# A nanobody against an HNH endonuclease

The surface this nanobody covers is made of two helical stretches, a strand and nearby loops, with hydrophobic side chains lying beside charged ones. It belongs to an HNH endonuclease from Bacillales, and the sequence may be just one domain of that protein.

Target: MSNLTKETFTKCINLLKQVAKQNELSELVISSKDVHKLVGGYPGKDHRMPVCCDAMYDAMSDKDEILEKPPKDKGASLKIKYYL

Starting nanobody: QVQLVESGGGLVQPGGSLRLSCAASGFTIEVNTLYWVRQAPGKGPEWLSHMGMDESLAKYTDSVKGRFTISRDNAKNTLYLQMNSLKPDDTAVYYCVAEGFIRGPRYYWGQGTQVTVSS

Predicted structure:
Amino acid sequence: MSNLTKETFTKCINLLKQVAKQNELSELVISSKDVHKLVGGYPGKDHRMPVCCDAMYDAMSDKDEILEKPPKDKGASLKIKYYL
Amino acid sequence: QVQLVESGGGLVQPGGSLRLSCAASGFTIEVNTLYWVRQAPGKGPEWLSHMGMDESLAKYTDSVKGRFTISRDNAKNTLYLQMNSLKPDDTAVYYCVAEGFIRGPRYYWGQGTQVTVSS
């Protein structure tokens, strides 16, 4: 069983930012659903979406923007624009 | 240029095995959700399997669960489908699909490889 921890989601987010920078993009727009699918275990009964969202919120700087906020803050519809 | 190229298809007898490969160029598959999809003659597409970064968390449709295994080799930038216990009903064109989040279209499709399971 893979370890679906905040650290695993954080590593995924950082890798996405790194690859986006390597492709000369100025921003990365991703949803919590996309991040969790890319890590693995989503969709599924044992998903860790709140932990994924926590990692996404923690990865924000002051200039980053929440484009869509799920009703309870930690759902699959969270969408963030990270400025690179 | 972004490209996915499937290979390894062919004619095989029922009960046999094949391993399909999908080589990616123009992007790294490491940050993609990867899929295998097949389309049998006269039928709509069937999404067989997908995986993210952790292949131990791969998902499969019921028709192939236990017989097919999706895997990836990031160093070779290649996705695989191991197909065992093949049945005539598995006859189809098999496509690999990459879902990306960095640039370009959300989904990239390969050209497909024919698998024919017949005596």

All structures here are computed, and every gain, loss or tie is an estimate rather than a measurement. Numbering runs sequentially along each chain and follows no antibody scheme. Each candidate makes one change to the template, the best design so far.

## Around the target's helices

Binder Gly52, in CDR2, only grazes target Lys37 and Leu38. What happens with threonine in its place?

Result: Predicted affinity decreases. Threonine hydrogen-bonds to the backbone of target Val39 and meets Gly40, but binder Arg106 loses its salt bridge to target Asp34. New contacts alone do not ensure a gain.

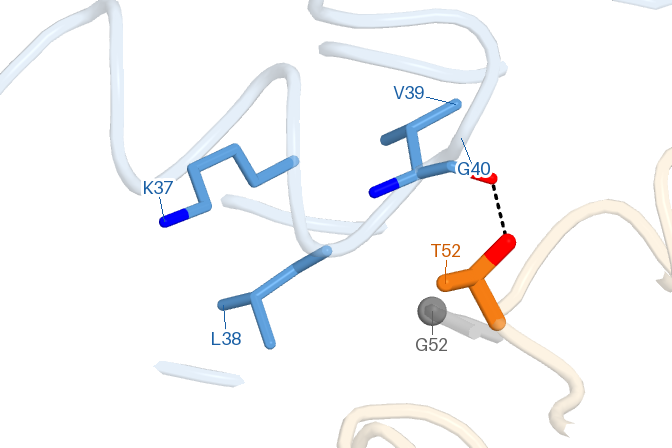
Threonine in place of Gly52 near target Lys37, Leu38, Val39 and Gly40, with the old side chain gray, the new one orange and target residues blue. The close-ups each come from a single predicted structure, whose polar contacts are dashed; some don't hold up in repeat predictions, and the text doesn't count them.

In CDR3, binder Ile102 rests against target Ala20 and Asn23. How does phenylalanine fare there?

Result: The candidate is inferior by the score. The ring reaches target Val19, Ala20, Leu25 and Leu28, while binder Arg103 loses its hydrogen bond to the Asn23 backbone. The extra bulk may displace the loop.

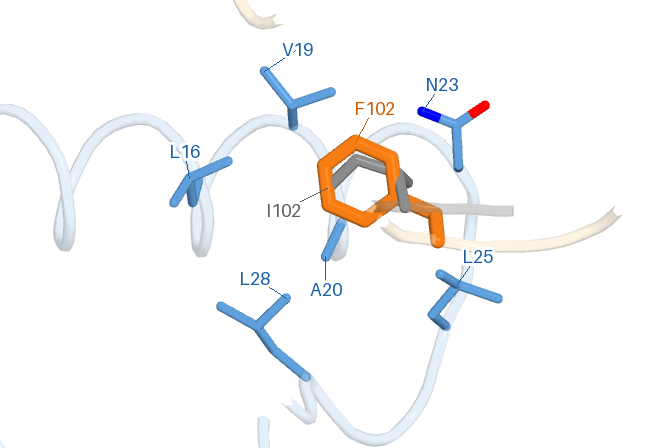
Phenylalanine in place of Ile102, with target Val19, Ala20, Asn23, Leu25 and Leu28.

Binder Glu30, in CDR1, lies against target Leu15. What does arginine in its place do?

Result: It is expected to reduce affinity. The Leu15 contact survives, so the contacts offer no clear cause, though the charge reversal may matter.

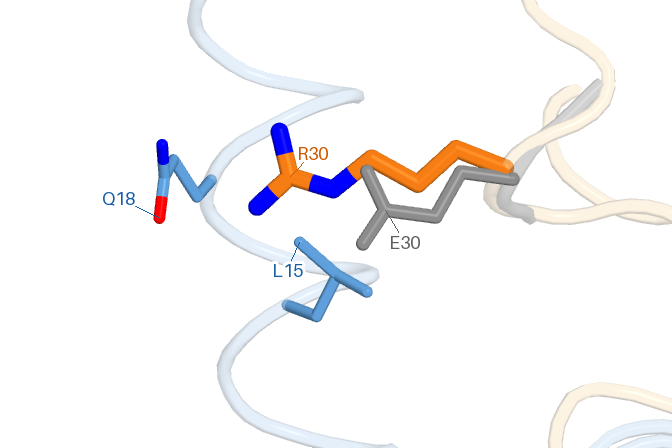
Arginine in place of Glu30, beside target Leu15 and Gln18.

What about lysine in place of Phe101, the CDR3 residue that sits on target Asp34 and Leu38?

Result: Predicted affinity decreases sharply, and the binder cannot be placed reliably. Lysine could in principle pair with Asp34, but probably cannot replace a ring's cover over Leu38.

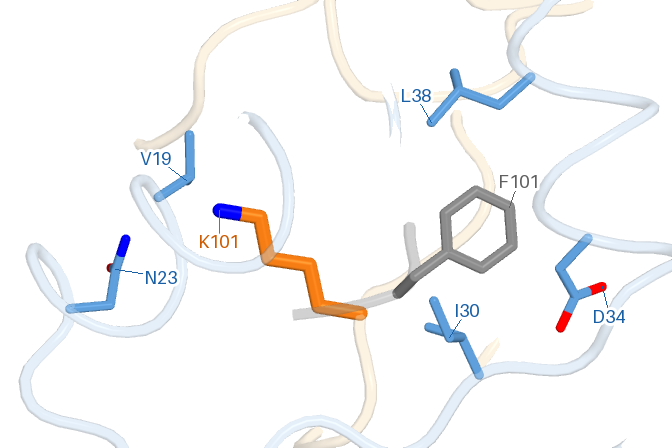
Lysine in place of Phe101, laid onto the template's pose near target Ile30, Asp34 and Leu38.

## The flank of CDR3 and the other loops

Binder Arg106 forms a salt bridge with target Asp34. How does serine in its place compare?

Result: Serine comes out ahead in the prediction, and this candidate becomes the template. Serine makes no lasting target contact, and binder Arg103 loses its hydrogen bond. However, binder Ile102 gains target Leu25 and Leu28, Thr28 gains target Val19, and Glu99 no longer sits close to the like-charged Asp34. The loops may settle better without the long arginine.

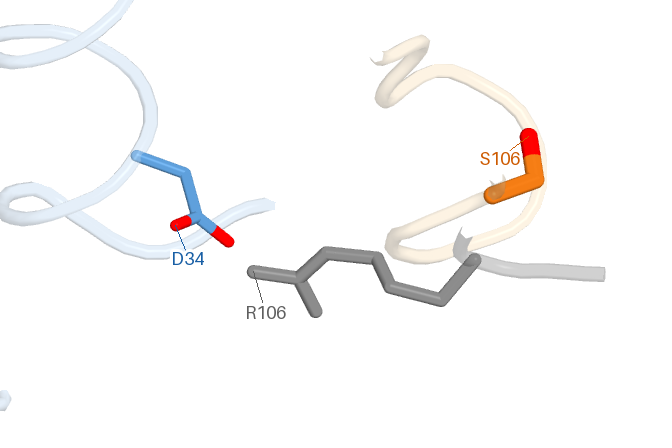
Serine in place of Arg106, with target Asp34.

Binder Gly52 now skims target Lys37, Leu38 and Val39. What follows from alanine in its place?

Result: The change is predicted to diminish binding greatly. Alanine makes only glancing contacts, and binder Ile102 loses target Asn23, Leu25 and Leu28. Since threonine also fell behind, this position may need glycine's small size or backbone freedom.

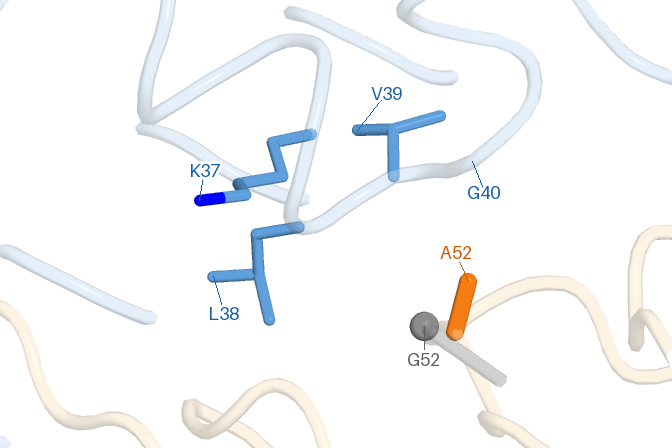
Alanine in place of Gly52, near target Lys37, Leu38, Val39 and Gly40.

Binder Val31, in CDR1, nestles against target Leu15, Leu16 and Val19. How does asparagine do there?

Result: It comes out far behind in the prediction, with no dependable binding arrangement. A polar amide probably suits this hydrophobic patch poorly.

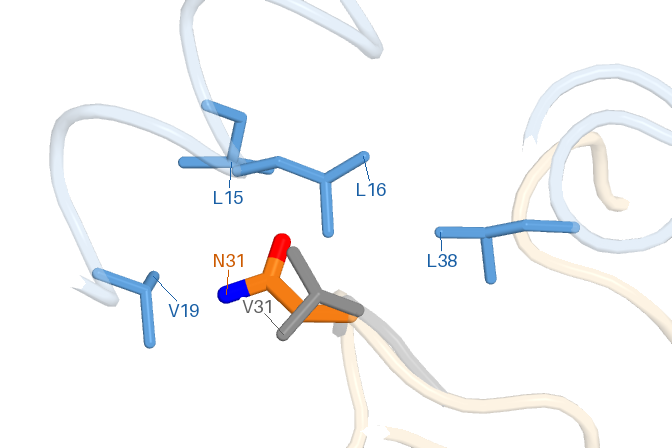
Asparagine in place of Val31, laid onto the template's pose beside target Leu15, Leu16 and Val19.

Binder Tyr107 brushes target Lys37. What is the effect of glycine in its place?

Result: Predicted affinity decreases. Glycine has no stable target contact, and binder Ile102 trades target Asn23, Leu25 and Leu28 for Leu16. The tyrosine may help hold CDR3 in shape.

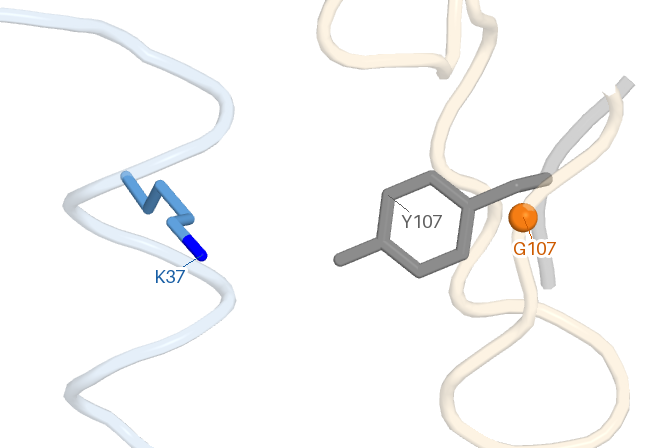
Glycine in place of Tyr107, with target Lys37.

## Beside target Asp34 and Lys37

In the template, binder Tyr35 makes only slight contact with target Lys37. What does lysine in its place bring?

Result: Predicted affinity is essentially unchanged, and the template stays. Lysine does not consistently touch the target. Binder Thr33 gains target Leu38 while Leu57 loses target Leu4, shifts that may offset each other.

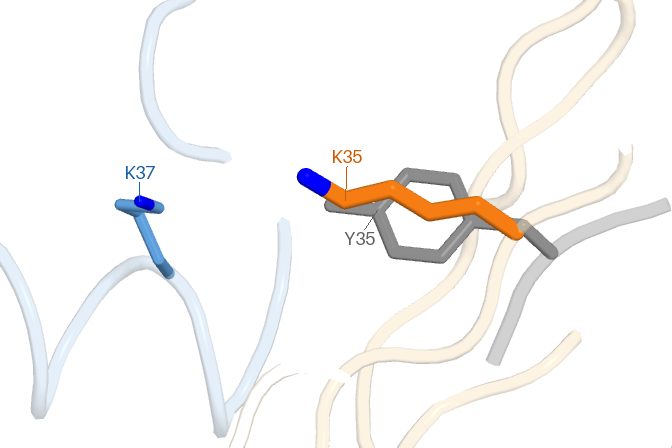
Lysine in place of Tyr35, with target Lys37.

And phenylalanine in place of that same Tyr35, next to target Lys37?

Result: This candidate is far inferior by the score, and its placement is uncertain. The contacts do not explain why. Tyrosine and lysine both have a polar tip that phenylalanine lacks, which may matter here.

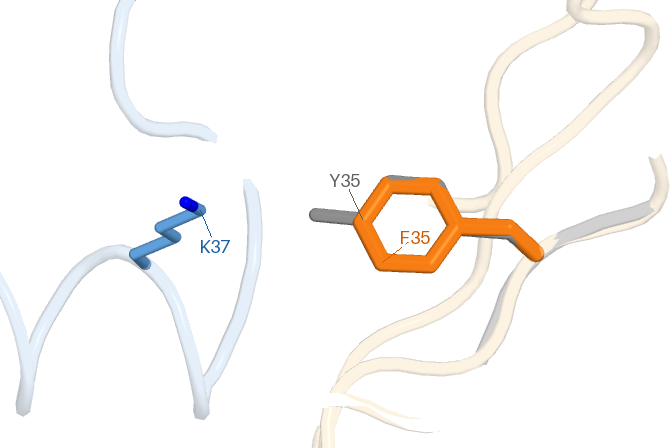
Phenylalanine in place of Tyr35, laid onto the template's pose near target Lys37.

Binder Phe101 still covers target Asp34 and Leu38. How does histidine perform in its place?

Result: It is expected to reduce affinity substantially. The binder shifts, histidine keeps no steady hold on the target, and binder Thr28 and Ile102 lose target Val19 and Asn23, respectively. A smaller, more polar ring seems insufficient.

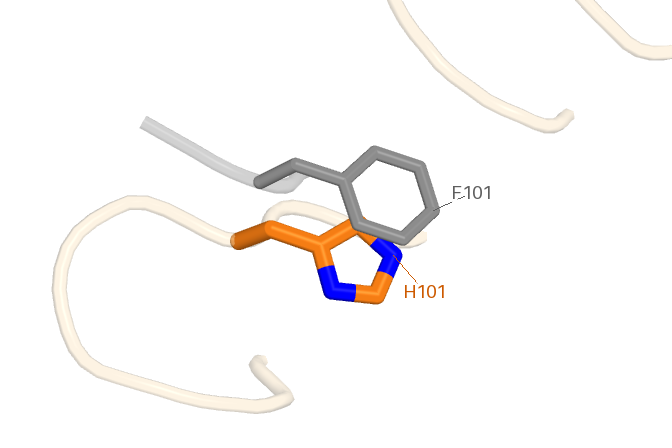
Histidine in place of Phe101, with the old binder laid onto the new pose and no target residue close enough to draw.

What of tyrosine in place of Phe101, over the same target Asp34 and Leu38?

Result: The two are about level by the score, so phenylalanine stays. Tyrosine keeps both contacts and adds target Ile30, suggesting that a six-membered aromatic ring is what counts.

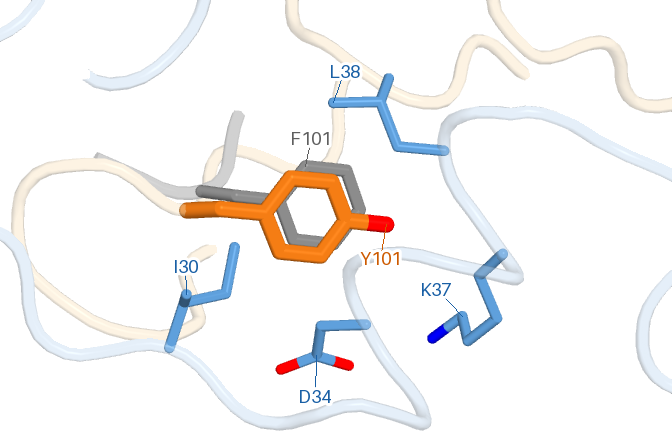
Tyrosine in place of Phe101, with target Ile30, Asp34, Lys37 and Leu38.

## The CDR2 backbone and CDR1

Binder Asp54 shares a backbone-to-backbone hydrogen bond with target Val39. What happens with proline in its place?

Result: The change is predicted to diminish binding, and the bond disappears. Proline lacks an amide hydrogen and restricts the backbone, either of which could be responsible.

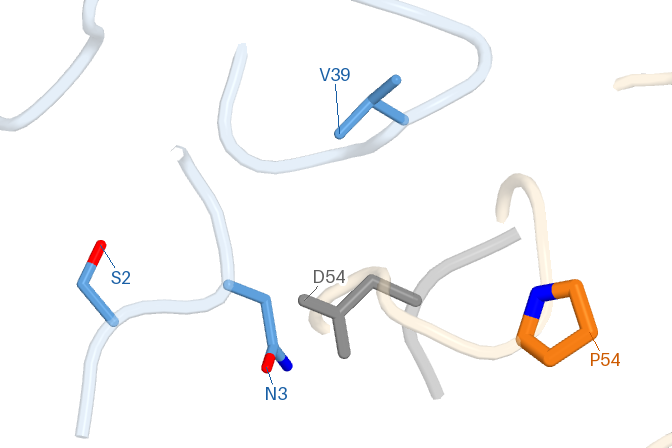
Proline in place of Asp54, near target Ser2, Asn3 and Val39.

Binder Thr28 leans on target Val19. How does valine in its place compare?

Result: Predicted affinity hardly moves, and threonine is kept. Valine makes no persistent target contact, so the Val19 contact probably contributes little.

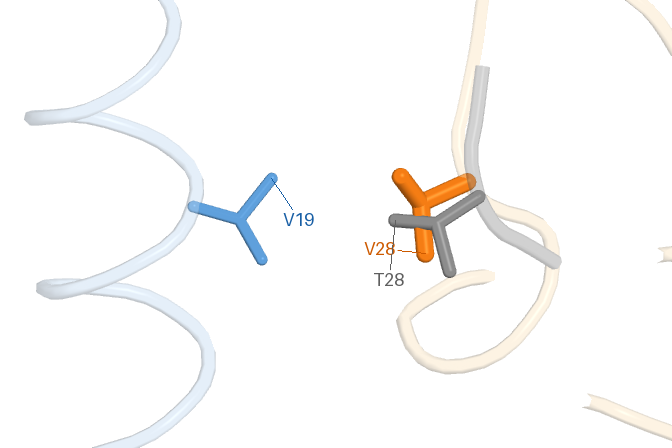
Valine in place of Thr28, with target Val19.

Binder Thr33 lightly touches target Lys37 and Leu38. What does isoleucine do there?

Result: It is expected to enhance affinity, and the candidate becomes the template. Isoleucine fits against both residues, although binder Ile102 loses target Leu28. The larger hydrophobic side chain likely fills space beside the leucine and the lysine's carbon chain.

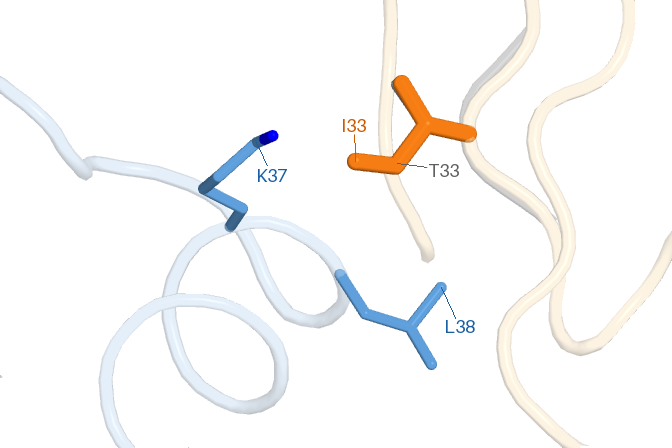
Isoleucine in place of Thr33, with target Lys37 and Leu38.

With binder Ile33 now against target Lys37 and Leu38, what follows from alanine in its place?

Result: Alanine comes out behind in the prediction. It only grazes Leu38, and although binder Ile102 regains target Leu28, the outcome supports a need for bulk at position 33.

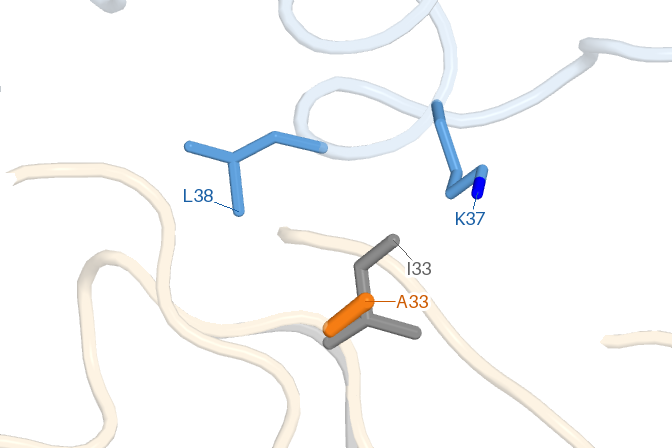
Alanine in place of Ile33, with target Lys37 and Leu38.

How does lysine fare in place of Val31, the binder residue against target Leu15, Leu16 and Val19?

Result: Predicted affinity decreases steeply, and no trustworthy arrangement emerges. As with asparagine, putting a polar group on this patch is the likely cost.

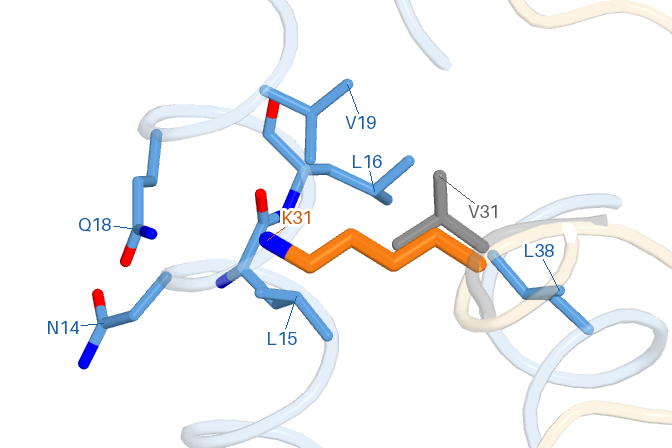
Lysine in place of Val31, laid onto the template's pose near target Leu15, Leu16, Val19 and Leu38.

## What this target wants

The best design carries serine in place of Arg106 and isoleucine in place of Thr33. It is far superior to the start by the score, and its interface is predicted with confidence.

Final nanobody: QVQLVESGGGLVQPGGSLRLSCAASGFTIEVNILYWVRQAPGKGPEWLSHMGMDESLAKYTDSVKGRFTISRDNAKNTLYLQMNSLKPDDTAVYYCVAEGFIRGPSYYWGQGTQVTVSS

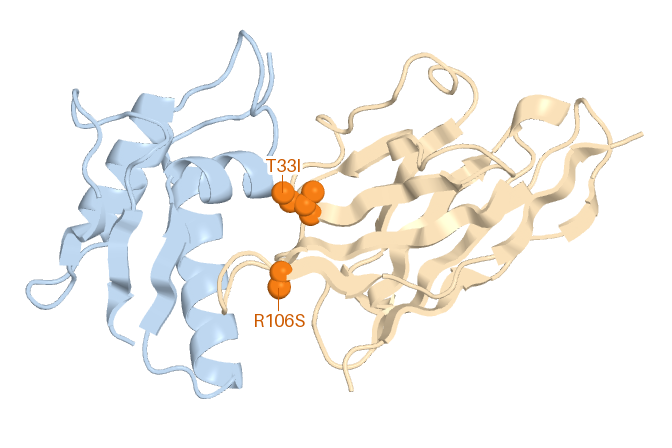
The final complex, with the target pale blue, the binder pale orange and the side chains that differ from the start as orange spheres.

The predictions favor well-fitted hydrophobic side chains along the target's helices. That means valine at binder position 31 against target Leu15, Leu16 and Val19, and isoleucine at 33 against Lys37 and Leu38. It also means phenylalanine or tyrosine at 101 over Ile30, Asp34 and Leu38, and isoleucine rather than phenylalanine at 102, beside Val19, Ala20, Asn23 and Leu25.

In the modelled complex, binder Met53 and Asp54 make backbone hydrogen bonds to target Leu38 and Val39, and binder Glu99 pairs with target Lys37, though positions 53 and 99 were never varied. The predictions also favor keeping binder Glu30, Gly52 and Tyr107, having tyrosine or lysine at 35, and using serine at 106 even at the cost of a salt bridge. They argue against polar or charged residues at 31, lysine or histidine at 101, phenylalanine at 35, alanine at 33 and proline at 54.